Client: The target is Penitrem biosynthesis cluster 1 protein I, from Penicillium: MSSFKSQCEIIIDKPAHVVYDFVTTVSNWIGIHPACKGIEGDDGLDKEATVGLRFTETIDVRGWVFQCHWEVRKMVKDQYFEFSLPTDFILPPVYNTIITYIFDPIGDNKTRFIRTMINCTNADATPEQKADFADTDMHTDYLNAVKARLEMS

The starting design is a 67-residue minibinder: RSLVEQARILLKELEDVGLINGMAYFYANYLISLGDSPDPRNRRHVEGGLRSFIRQAREKLAAYRAQ

Predicted starting complex, target first:
Amino acid sequence: MSSFKSQCEIIIDKPAHVVYDFVTTVSNWIGIHPACKGIEGDDGLDKEATVGLRFTETIDVRGWVFQCHWEVRKMVKDQYFEFSLPTDFILPPVYNTIITYIFDPIGDNKTRFIRTMINCTNADATPEQKADFADTDMHTDYLNAVKARLEMS
Amino acid sequence: RSLVEQARILLKELEDVGLINGMAYFYANYLISLGDSPDPRNRRHVEGGLRSFIRQAREKLAAYRAQ
């Protein structure tokens, strides 16, 4: 079993609580995340997420449209947001995908916004699968889109 | 055949002809895993996703075979 980590970050000219509030309100991803075509779930999608919240993201990954089912795992107000696949995911080649966001303040008016994705896979991952997991272009595009949206207001 | 069994068969067919990329392969296996979950909430949660994957897989395979 192996894991593949990719990480990207940007500086946003807004306080950490502003970036945190935007990102943790998962309905905000619609129209911002390049892959995100929709968000569905129970109550709580239009406000700050809470640990245990489950939601379904409709994504487009290079011509395949999938529903990805997320569960919020950990939150630290204005600092940290983590979600992953449900804990009973046990079949190869992928055991879990974990997304983490760190909201590091830089003085009063800037945030270092860091996204990490960890894909836990079996040891038989193909070179193509490894390259796909290492690709950060789409994720950097998301971070830039969040920056653009937040800095416009 | 169950949604999970249909999805497994189609995923293998797609892989054999090279019609699925690594990220889509990952997400298809994720749907299959939750579809096999002992927790019925997880099974219900992914039913729509499994049906969508099956439909897309059949469409892509049919288009490939028609060339």
């Amino acid at each position: 079993m192996s894991s593949f980590k990719s990480q990207c970050e940007i500086i946003i000219d807004k306080p950490a609580h502003v970036v945190y509030d935007f990102v943790t309100t998962v309905s905000n991803w619609i129209g911002i995340h390049p892959a995100c075509k929709g968000i569905e779930g129970d109550d709580g999608l239009d406000k700050e997420a809470t640990v245990g919240l489950r939601f379904t993201e409709t994504i487009d990954v290079r011509g395949w449209v999938f529903q990805c089912h997320w569960e919020v795992r950990k939150m630290v107000k204005d600092q940290y947001f983590e979600f992953s696949l449900p804990t009973d995911f046990i079949l190869p080649p992928v055991y879990n995908t974990i997304i983490t966001y760190i909201f590091d303040p830089i003085g009063d008016n800037k945030t270092r916004f860091i996204r990490t994705m960890i894909n836990c896979t079996n040891a038989d991952a193909t070179p193509e699968q490894k390259a796909d997991f290492a690709d950060t272009d789409m994720h950097t595009d998301y971070l830039n889109a969040v920056k653009a949206r937040l800095e416009m207001s | 055949r169950s949604l999970v069994e249909q999805a497994r068969i189609l995923l293998k067919e797609l892989e054999d002809v090279g019609l699925i990329n690594g990220m889509a392969y990952f997400y298809a296996n994720y749907l299959i895993s939750l579809g096999d979950s002992p927790d019925p909430r997880n099974r219900r949660h992914v039913e729509g996703g499994l049906r969508s994957f099956i439909r897309q897989a059949r469409e892509k395979l049919a288009a490939y075979r028609a060339q």

What does the site look like?

Consultant: The target's strands present nonpolar side chains, including Val61, Trp64 and Phe66. Loops supply Phe89 and Val94, and a helix carries Gln129, Asp132 and Phe133. The binder meets this surface mainly through its second and third helices. All structures and binding effects here are computed, not measured. Each step is compared with the reference, the best design so far.

Client: Take F53R. Binder Phe53, in helix 3, rests against the target's Trp64 and Phe66. What happens?

Consultant: It ranks far worse, and the start remains the reference. No reliable pose emerges, so new contacts are unknown. A charged group probably substitutes poorly for a ring nestled among aromatics.

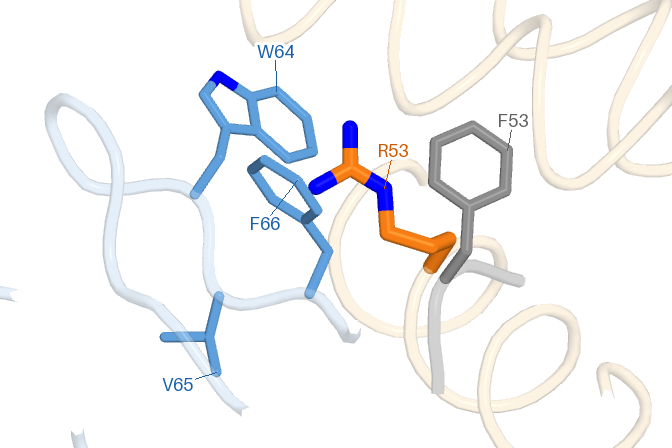
F53R beside target Trp64, Val65 and Phe66, with the old side chain gray, the new one orange and target residues blue. In every panel, a dashed line is a polar contact in that particular model; only those that persist from model to model count as bonds in the text.

Client: And L14K? Binder Leu14, in helix 1, also lies against target Trp64.

Consultant: The replacement is predicted to weaken binding greatly and is dropped. The binder cannot be placed with confidence. Lysine may bring its charge into a spot that needs nonpolar packing.

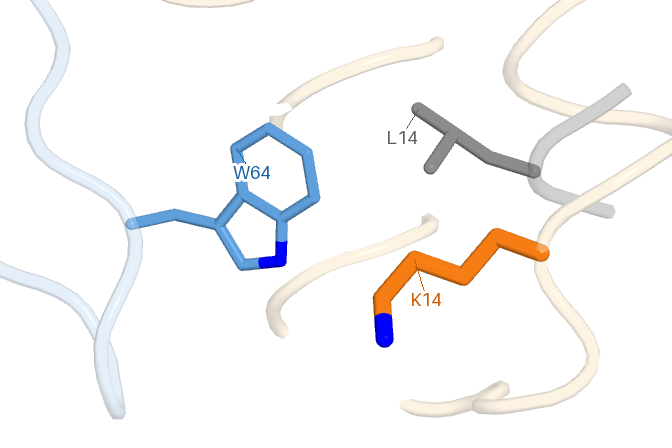
L14K near target Trp64, with the variant laid onto the earlier design's pose.

Client: What about Y25R, Y30F and F53K together? In helix 2, binder Tyr25 touches target Pro93, while Tyr30 meets target Leu85 and Pro86 and hydrogen-bonds to the His69 backbone. Phe53 has its aromatic neighbors.

Consultant: A large predicted loss, again without a dependable pose, so none is kept. Given F53R, a charge at 53 could be enough to explain it, but the replacements cannot be judged separately.

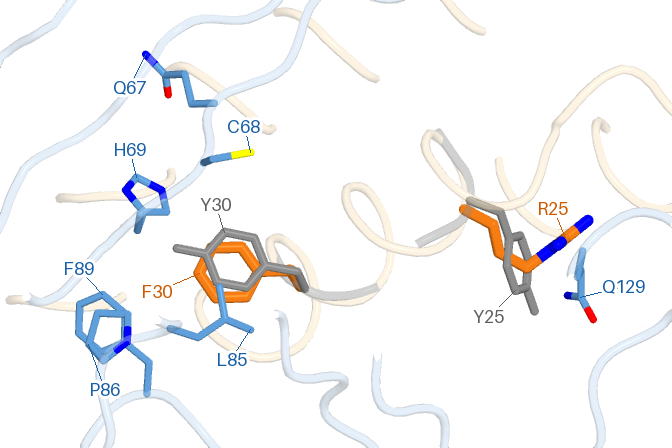
Y30F and Y25R, with target residues including His69, Leu85, Pro86 and Gln129.

Client: How does A57Y fare? Binder Ala57, in helix 3, only grazes target Trp64.

Consultant: The calculation strongly disfavors it, and alanine stays. There is no trustworthy complex to inspect, though tyrosine may simply be too bulky for the space beside Trp64.

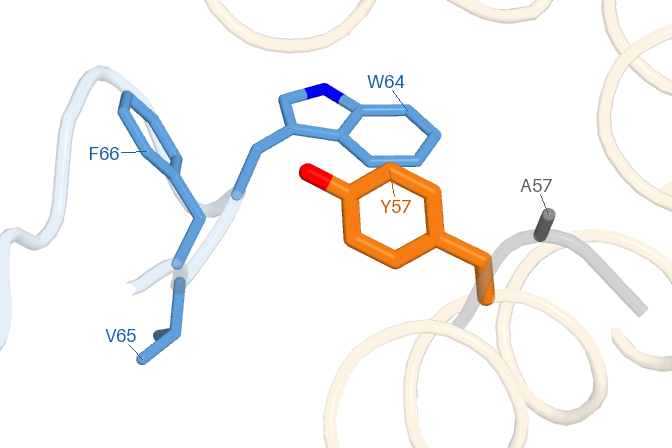
A57Y beside target Trp64, Val65 and Phe66.

Client: What about Y30N, replacing the binder tyrosine that meets target His69, Leu85 and Pro86?

Consultant: It ranks better and becomes the reference. The pose shifts, and Asn30 both touches and hydrogen-bonds to target Tyr95. Binder Asp39 reaches target Leu91, while binder Asn29 leaves Pro93. Binder His45 gains target Phe89 and loses its backbone hydrogen bond to His69. The short amide plausibly lets helix 2 settle differently while finding a polar partner.

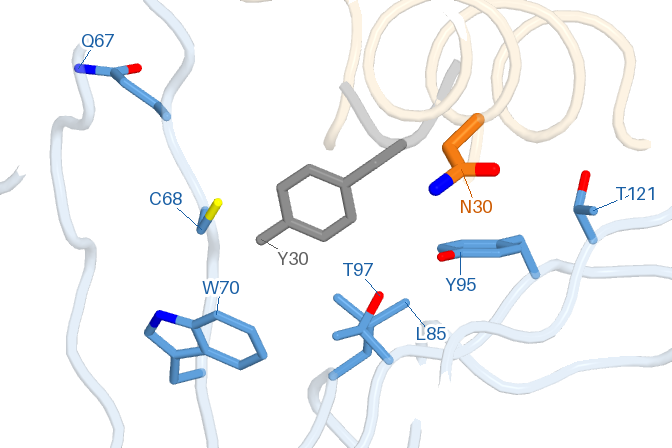
Y30N, with target residues including Cys68, Leu85 and Tyr95.

Client: Then Y27L. Binder Tyr27, in helix 2, spans the target's Ile59, Val61, Phe66 and Cys68.

Consultant: The ranking is essentially unchanged, so the reference keeps tyrosine. Leucine retains only Phe66, which suggests that the ring's wider reach adds little here.

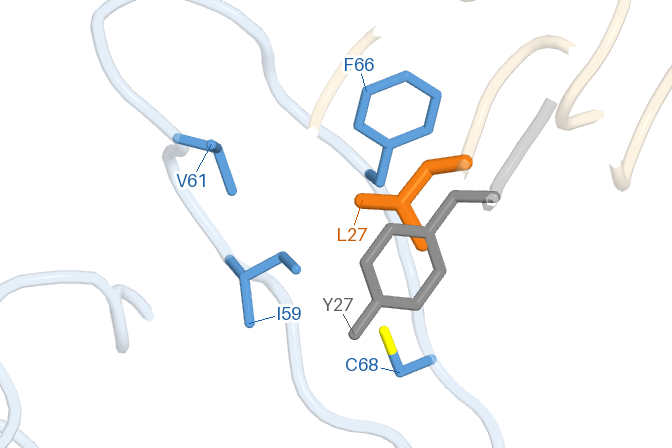
Y27L among target Ile59, Val61, Phe66 and Cys68.

Client: And N21A? Binder Asn21, in the loop before helix 2, lies against target Arg62.

Consultant: It comes out about level and is not adopted. Alanine just brushes target Glu128. Among other shifts, binder Gly22 loses its backbone hydrogen bond to target Asp132, while binder Met23 gains contact with that aspartate. The asparagine side chain appears dispensable.

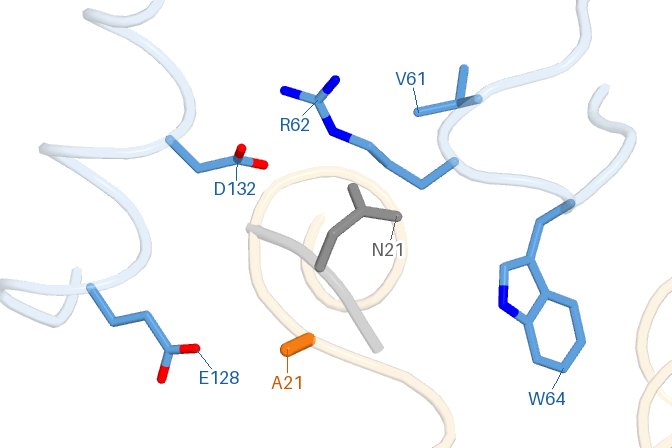
N21A, with target residues including Arg62, Glu128 and Asp132.

Client: Suppose N21Y, Y27L and A57R come together. Binder Asn21 meets target Arg62, Tyr27 covers the patch around target Phe66, and Ala57 now sits against target Trp64.

Consultant: That combination ranks far worse and is set aside. It yields no convincing pose. Since Y27L alone is neutral, suspicion falls on the other replacements. Crowding at 57 would fit A57Y, but this step does not isolate it.

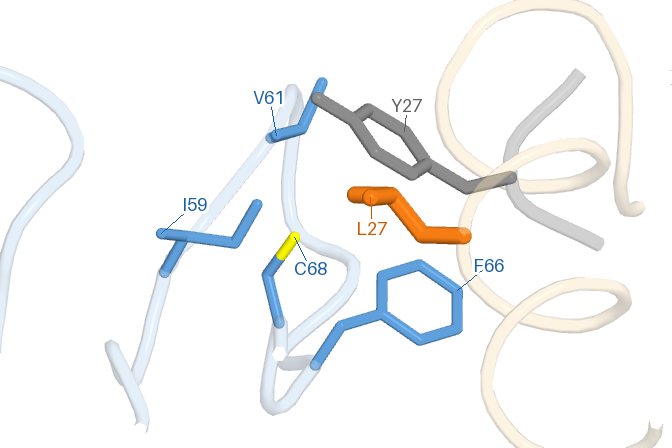
Y27L from the combined variant, beside target Ile59, Val61, Phe66 and Cys68.

Client: What about L14A, N21P and Y27L? Binder Leu14 touches target Trp64, and Asn21 and Tyr27 have the same partners as before.

Consultant: This set is favored by the calculation, and all three enter the reference. On the target, Ala14 still meets Trp64, Pro21 meets Arg62, and Leu27 keeps Phe66. Those contacts do not explain the gain. Proline might stiffen the loop, or alanine might fit more comfortably, but neither can take the credit from this step.

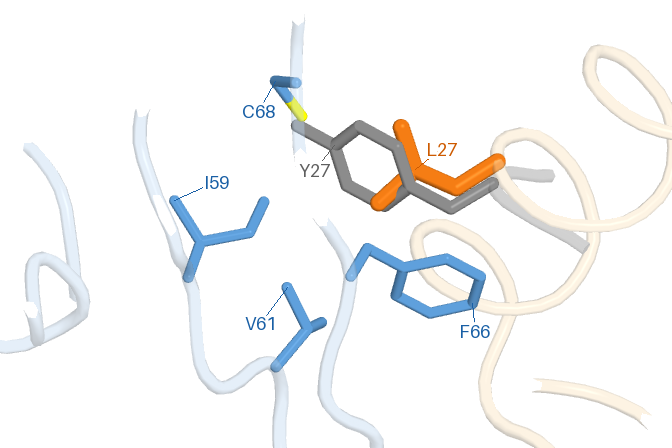
Y27L, made alongside L14A and N21P, with target Ile59, Val61, Phe66 and Cys68.

Client: Now I20Y, M23E and Y25Q. The binder's loop residue Ile20 touches target Trp64. In helix 2, Met23 meets target Val61, Met117 and His139, with a backbone hydrogen bond to Asp132, and Tyr25 lies against target Gln129.

Consultant: Binding is predicted to weaken sharply, so the reference holds. The pose shifts, leaving Tyr20 and Gln25 with only glancing contacts, and binder Glu15 loses its hydrogen bond to target Gln129. Glu23 keeps Val61 and the backbone bond but now lies against Asp132. Neighboring negative charges and poorer nonpolar packing could both contribute.

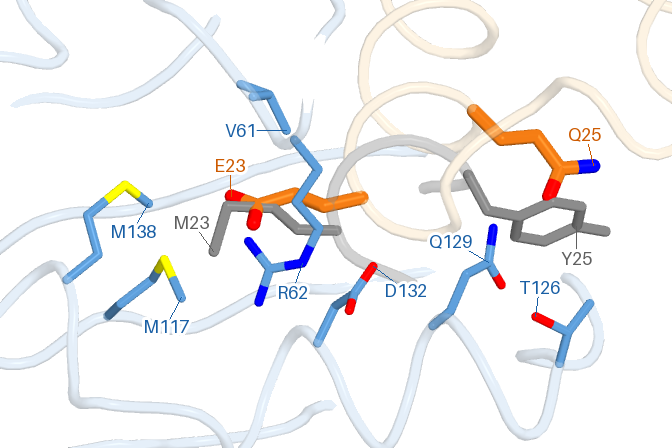
M23E and Y25Q, with target residues including Val61, Met117, Gln129 and Asp132.

Client: How about N29Q? Binder Asn29, in helix 2, currently hydrogen-bonds to target Asn122.

Consultant: A large predicted gain makes this the new reference. Gln29 rests against target Val94. Binder Phe26 and Leu27 both gain target Tyr95, and Leu27 also reaches Cys68, although Phe26 leaves target Phe4. The extra methylene probably supplies reach and nonpolar surface, helping the helix seat against the target.

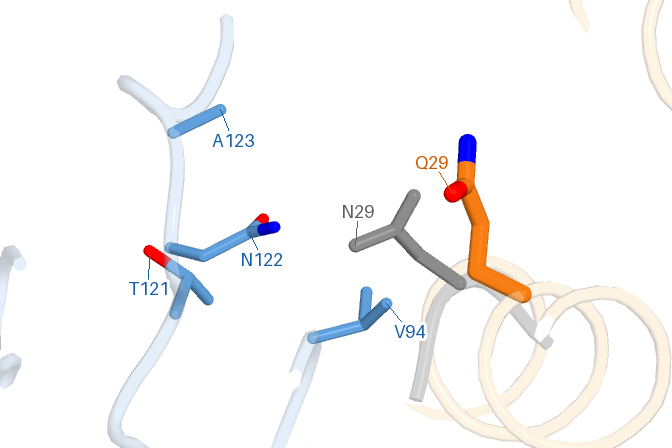
N29Q near target Val94, Thr121, Asn122 and Ala123.

Client: And Q29S, replacing that glutamine against target Val94?

Consultant: It ranks far worse, so Gln29 stays. Serine makes no lasting target contact. Despite some new contacts elsewhere, binder Phe26 loses target Tyr95 and Leu27 loses Cys68. Serine, asparagine and glutamine are all polar, so length seems to be the difference.

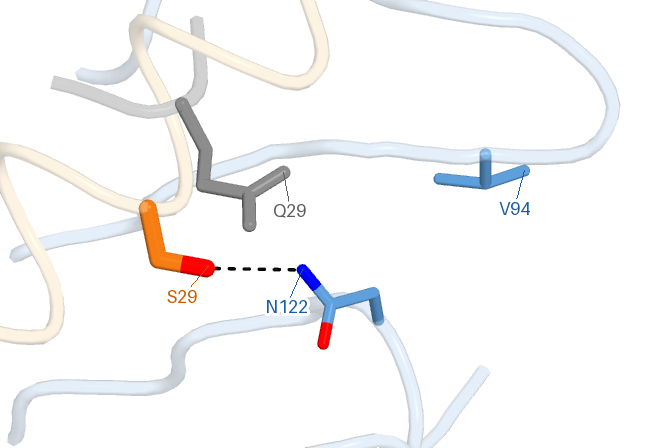
Q29S near target Val94 and Asn122.

Client: What does G18K do? Binder Gly18 sits in the first loop without a consistent target partner.

Consultant: Predicted binding hardly moves, and glycine is retained. Lys18 touches target Glu128 and forms a salt bridge with it. Such a pair may only just repay the cost of shedding water and restraining a flexible side chain.

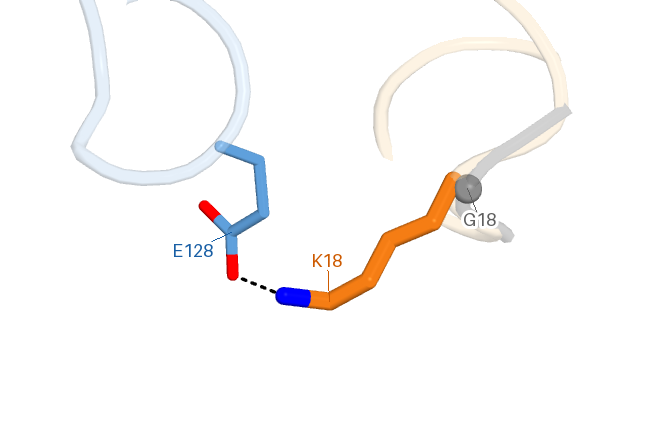
G18K beside target Glu128.

Client: And N42G? Binder Asn42, in helix 3, now only skims target Phe89 and Ile90.

Consultant: It is heavily disfavored by the calculation and discarded. Gly42 still grazes Phe89, but binder Leu27 loses target Cys68 and Tyr95, and binder Asn30 loses its hydrogen bond to the Tyr95 backbone. The effect looks indirect: asparagine may support the local structure that positions helix 2, while flexible glycine loosens it.

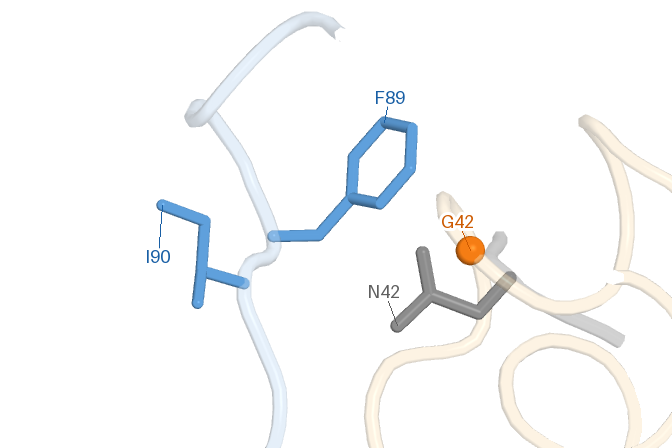
N42G near target Phe89 and Ile90.

Client: What about I20Q, where the binder's loop isoleucine leans on target Trp64?

Consultant: That is a predicted loss, so Ile20 remains. Glutamine still touches Trp64, and binder Met23 gains a backbone hydrogen bond to target Asp132. A branched hydrocarbon probably suits the indole ring better than an amide does.

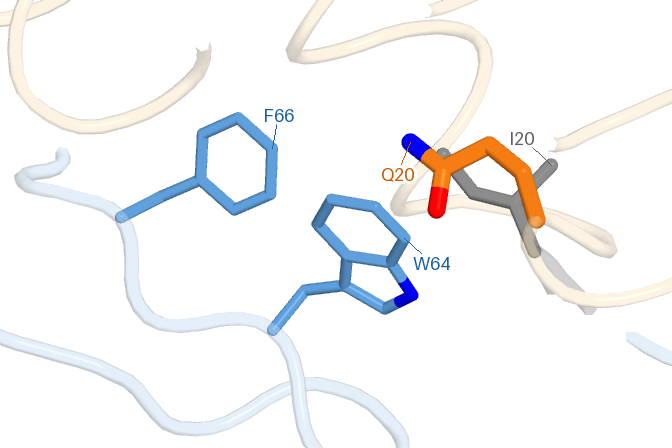
I20Q beside target Trp64 and Phe66.

Client: Consider G22F, L34A and N42A. In helix 2, binder Gly22 makes a backbone hydrogen bond to target Asp132, and Leu34 rests on target Phe89 and Ile90, which Asn42 lightly touches.

Consultant: Together they rank far worse, and none carries forward. Phe22 contacts target Gln129, Asp132 and Phe133 but lacks the backbone bond. Both alanines merely brush the target's loop, and binder Leu27 again loses target Cys68 and Tyr95. Bulk at 22, lost packing at 34 and removal of Asn42 are all possible causes.

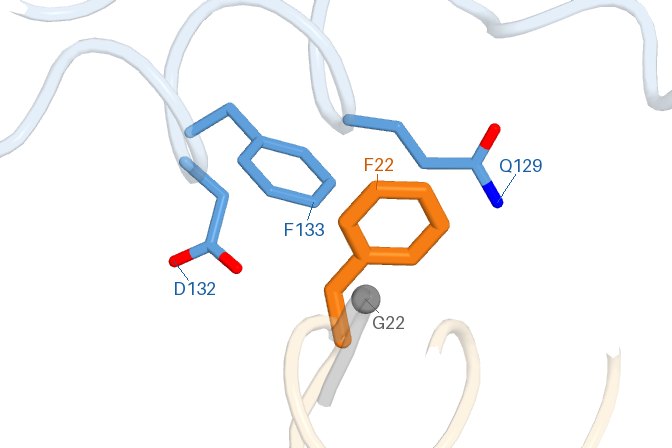
G22F beside target Gln129, Asp132 and Phe133.

Client: And A14L, restoring leucine where binder Ala14 touches target Trp64?

Consultant: It is predicted to weaken binding, so alanine stays. Leucine also touches Trp64, and binder Met23 gains a backbone hydrogen bond to target Asp132, so the contacts offer no clear explanation. Taken with L14K, the result suggests that a small nonpolar residue fits best.

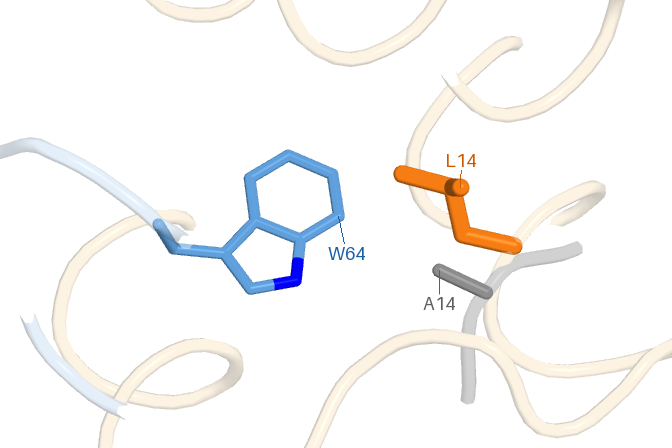
A14L beside target Trp64.

Client: Which design ranks best overall?

Consultant: The one carrying L14A, N21P, Y27L, N29Q and Y30N. It ranks far better than the start, and its interface is confidently predicted: RSLVEQARILLKEAEDVGLIPGMAYFLAQNLISLGDSPDPRNRRHVEGGLRSFIRQAREKLAAYRAQ

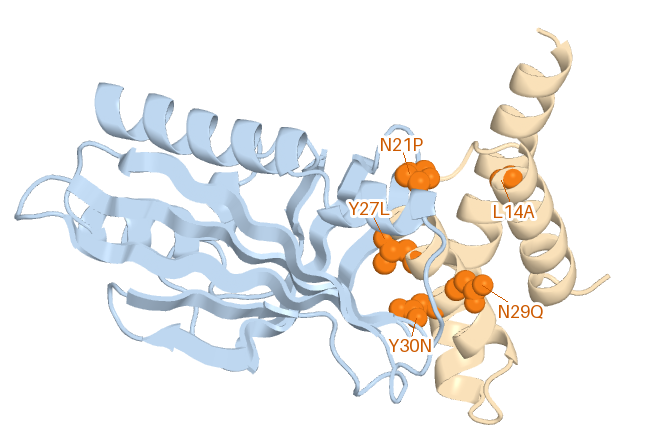
The whole final complex, with the target pale blue, the binder pale orange and side chains that differ from the start as orange spheres.

Client: So what does this target want from a binder?

Consultant: The predictions favor a close nonpolar fit around the target's Trp64 and Phe66, with an aromatic ring at binder position 53, a branched hydrocarbon at 20 and small residues at 14 and 57. Along helix 2, they favor a short amide at 30 to bond with the target's Tyr95 backbone, and a longer one at 29 to reach Val94. Leucine suffices at 27, and proline is accommodated at 21.

Binder Met23, Phe26 and Leu34 extend the modelled nonpolar surface, and Gly22 offers its backbone to target Asp132, though none of these is tested alone. Asn42 is worth keeping despite its faint contact.

The calculations argue against positive charge at 14 or 53, bulk at 57, a polar amide at 20, a short side chain at 29 and glycine at 42. An added salt bridge at 18 brings no clear predicted benefit.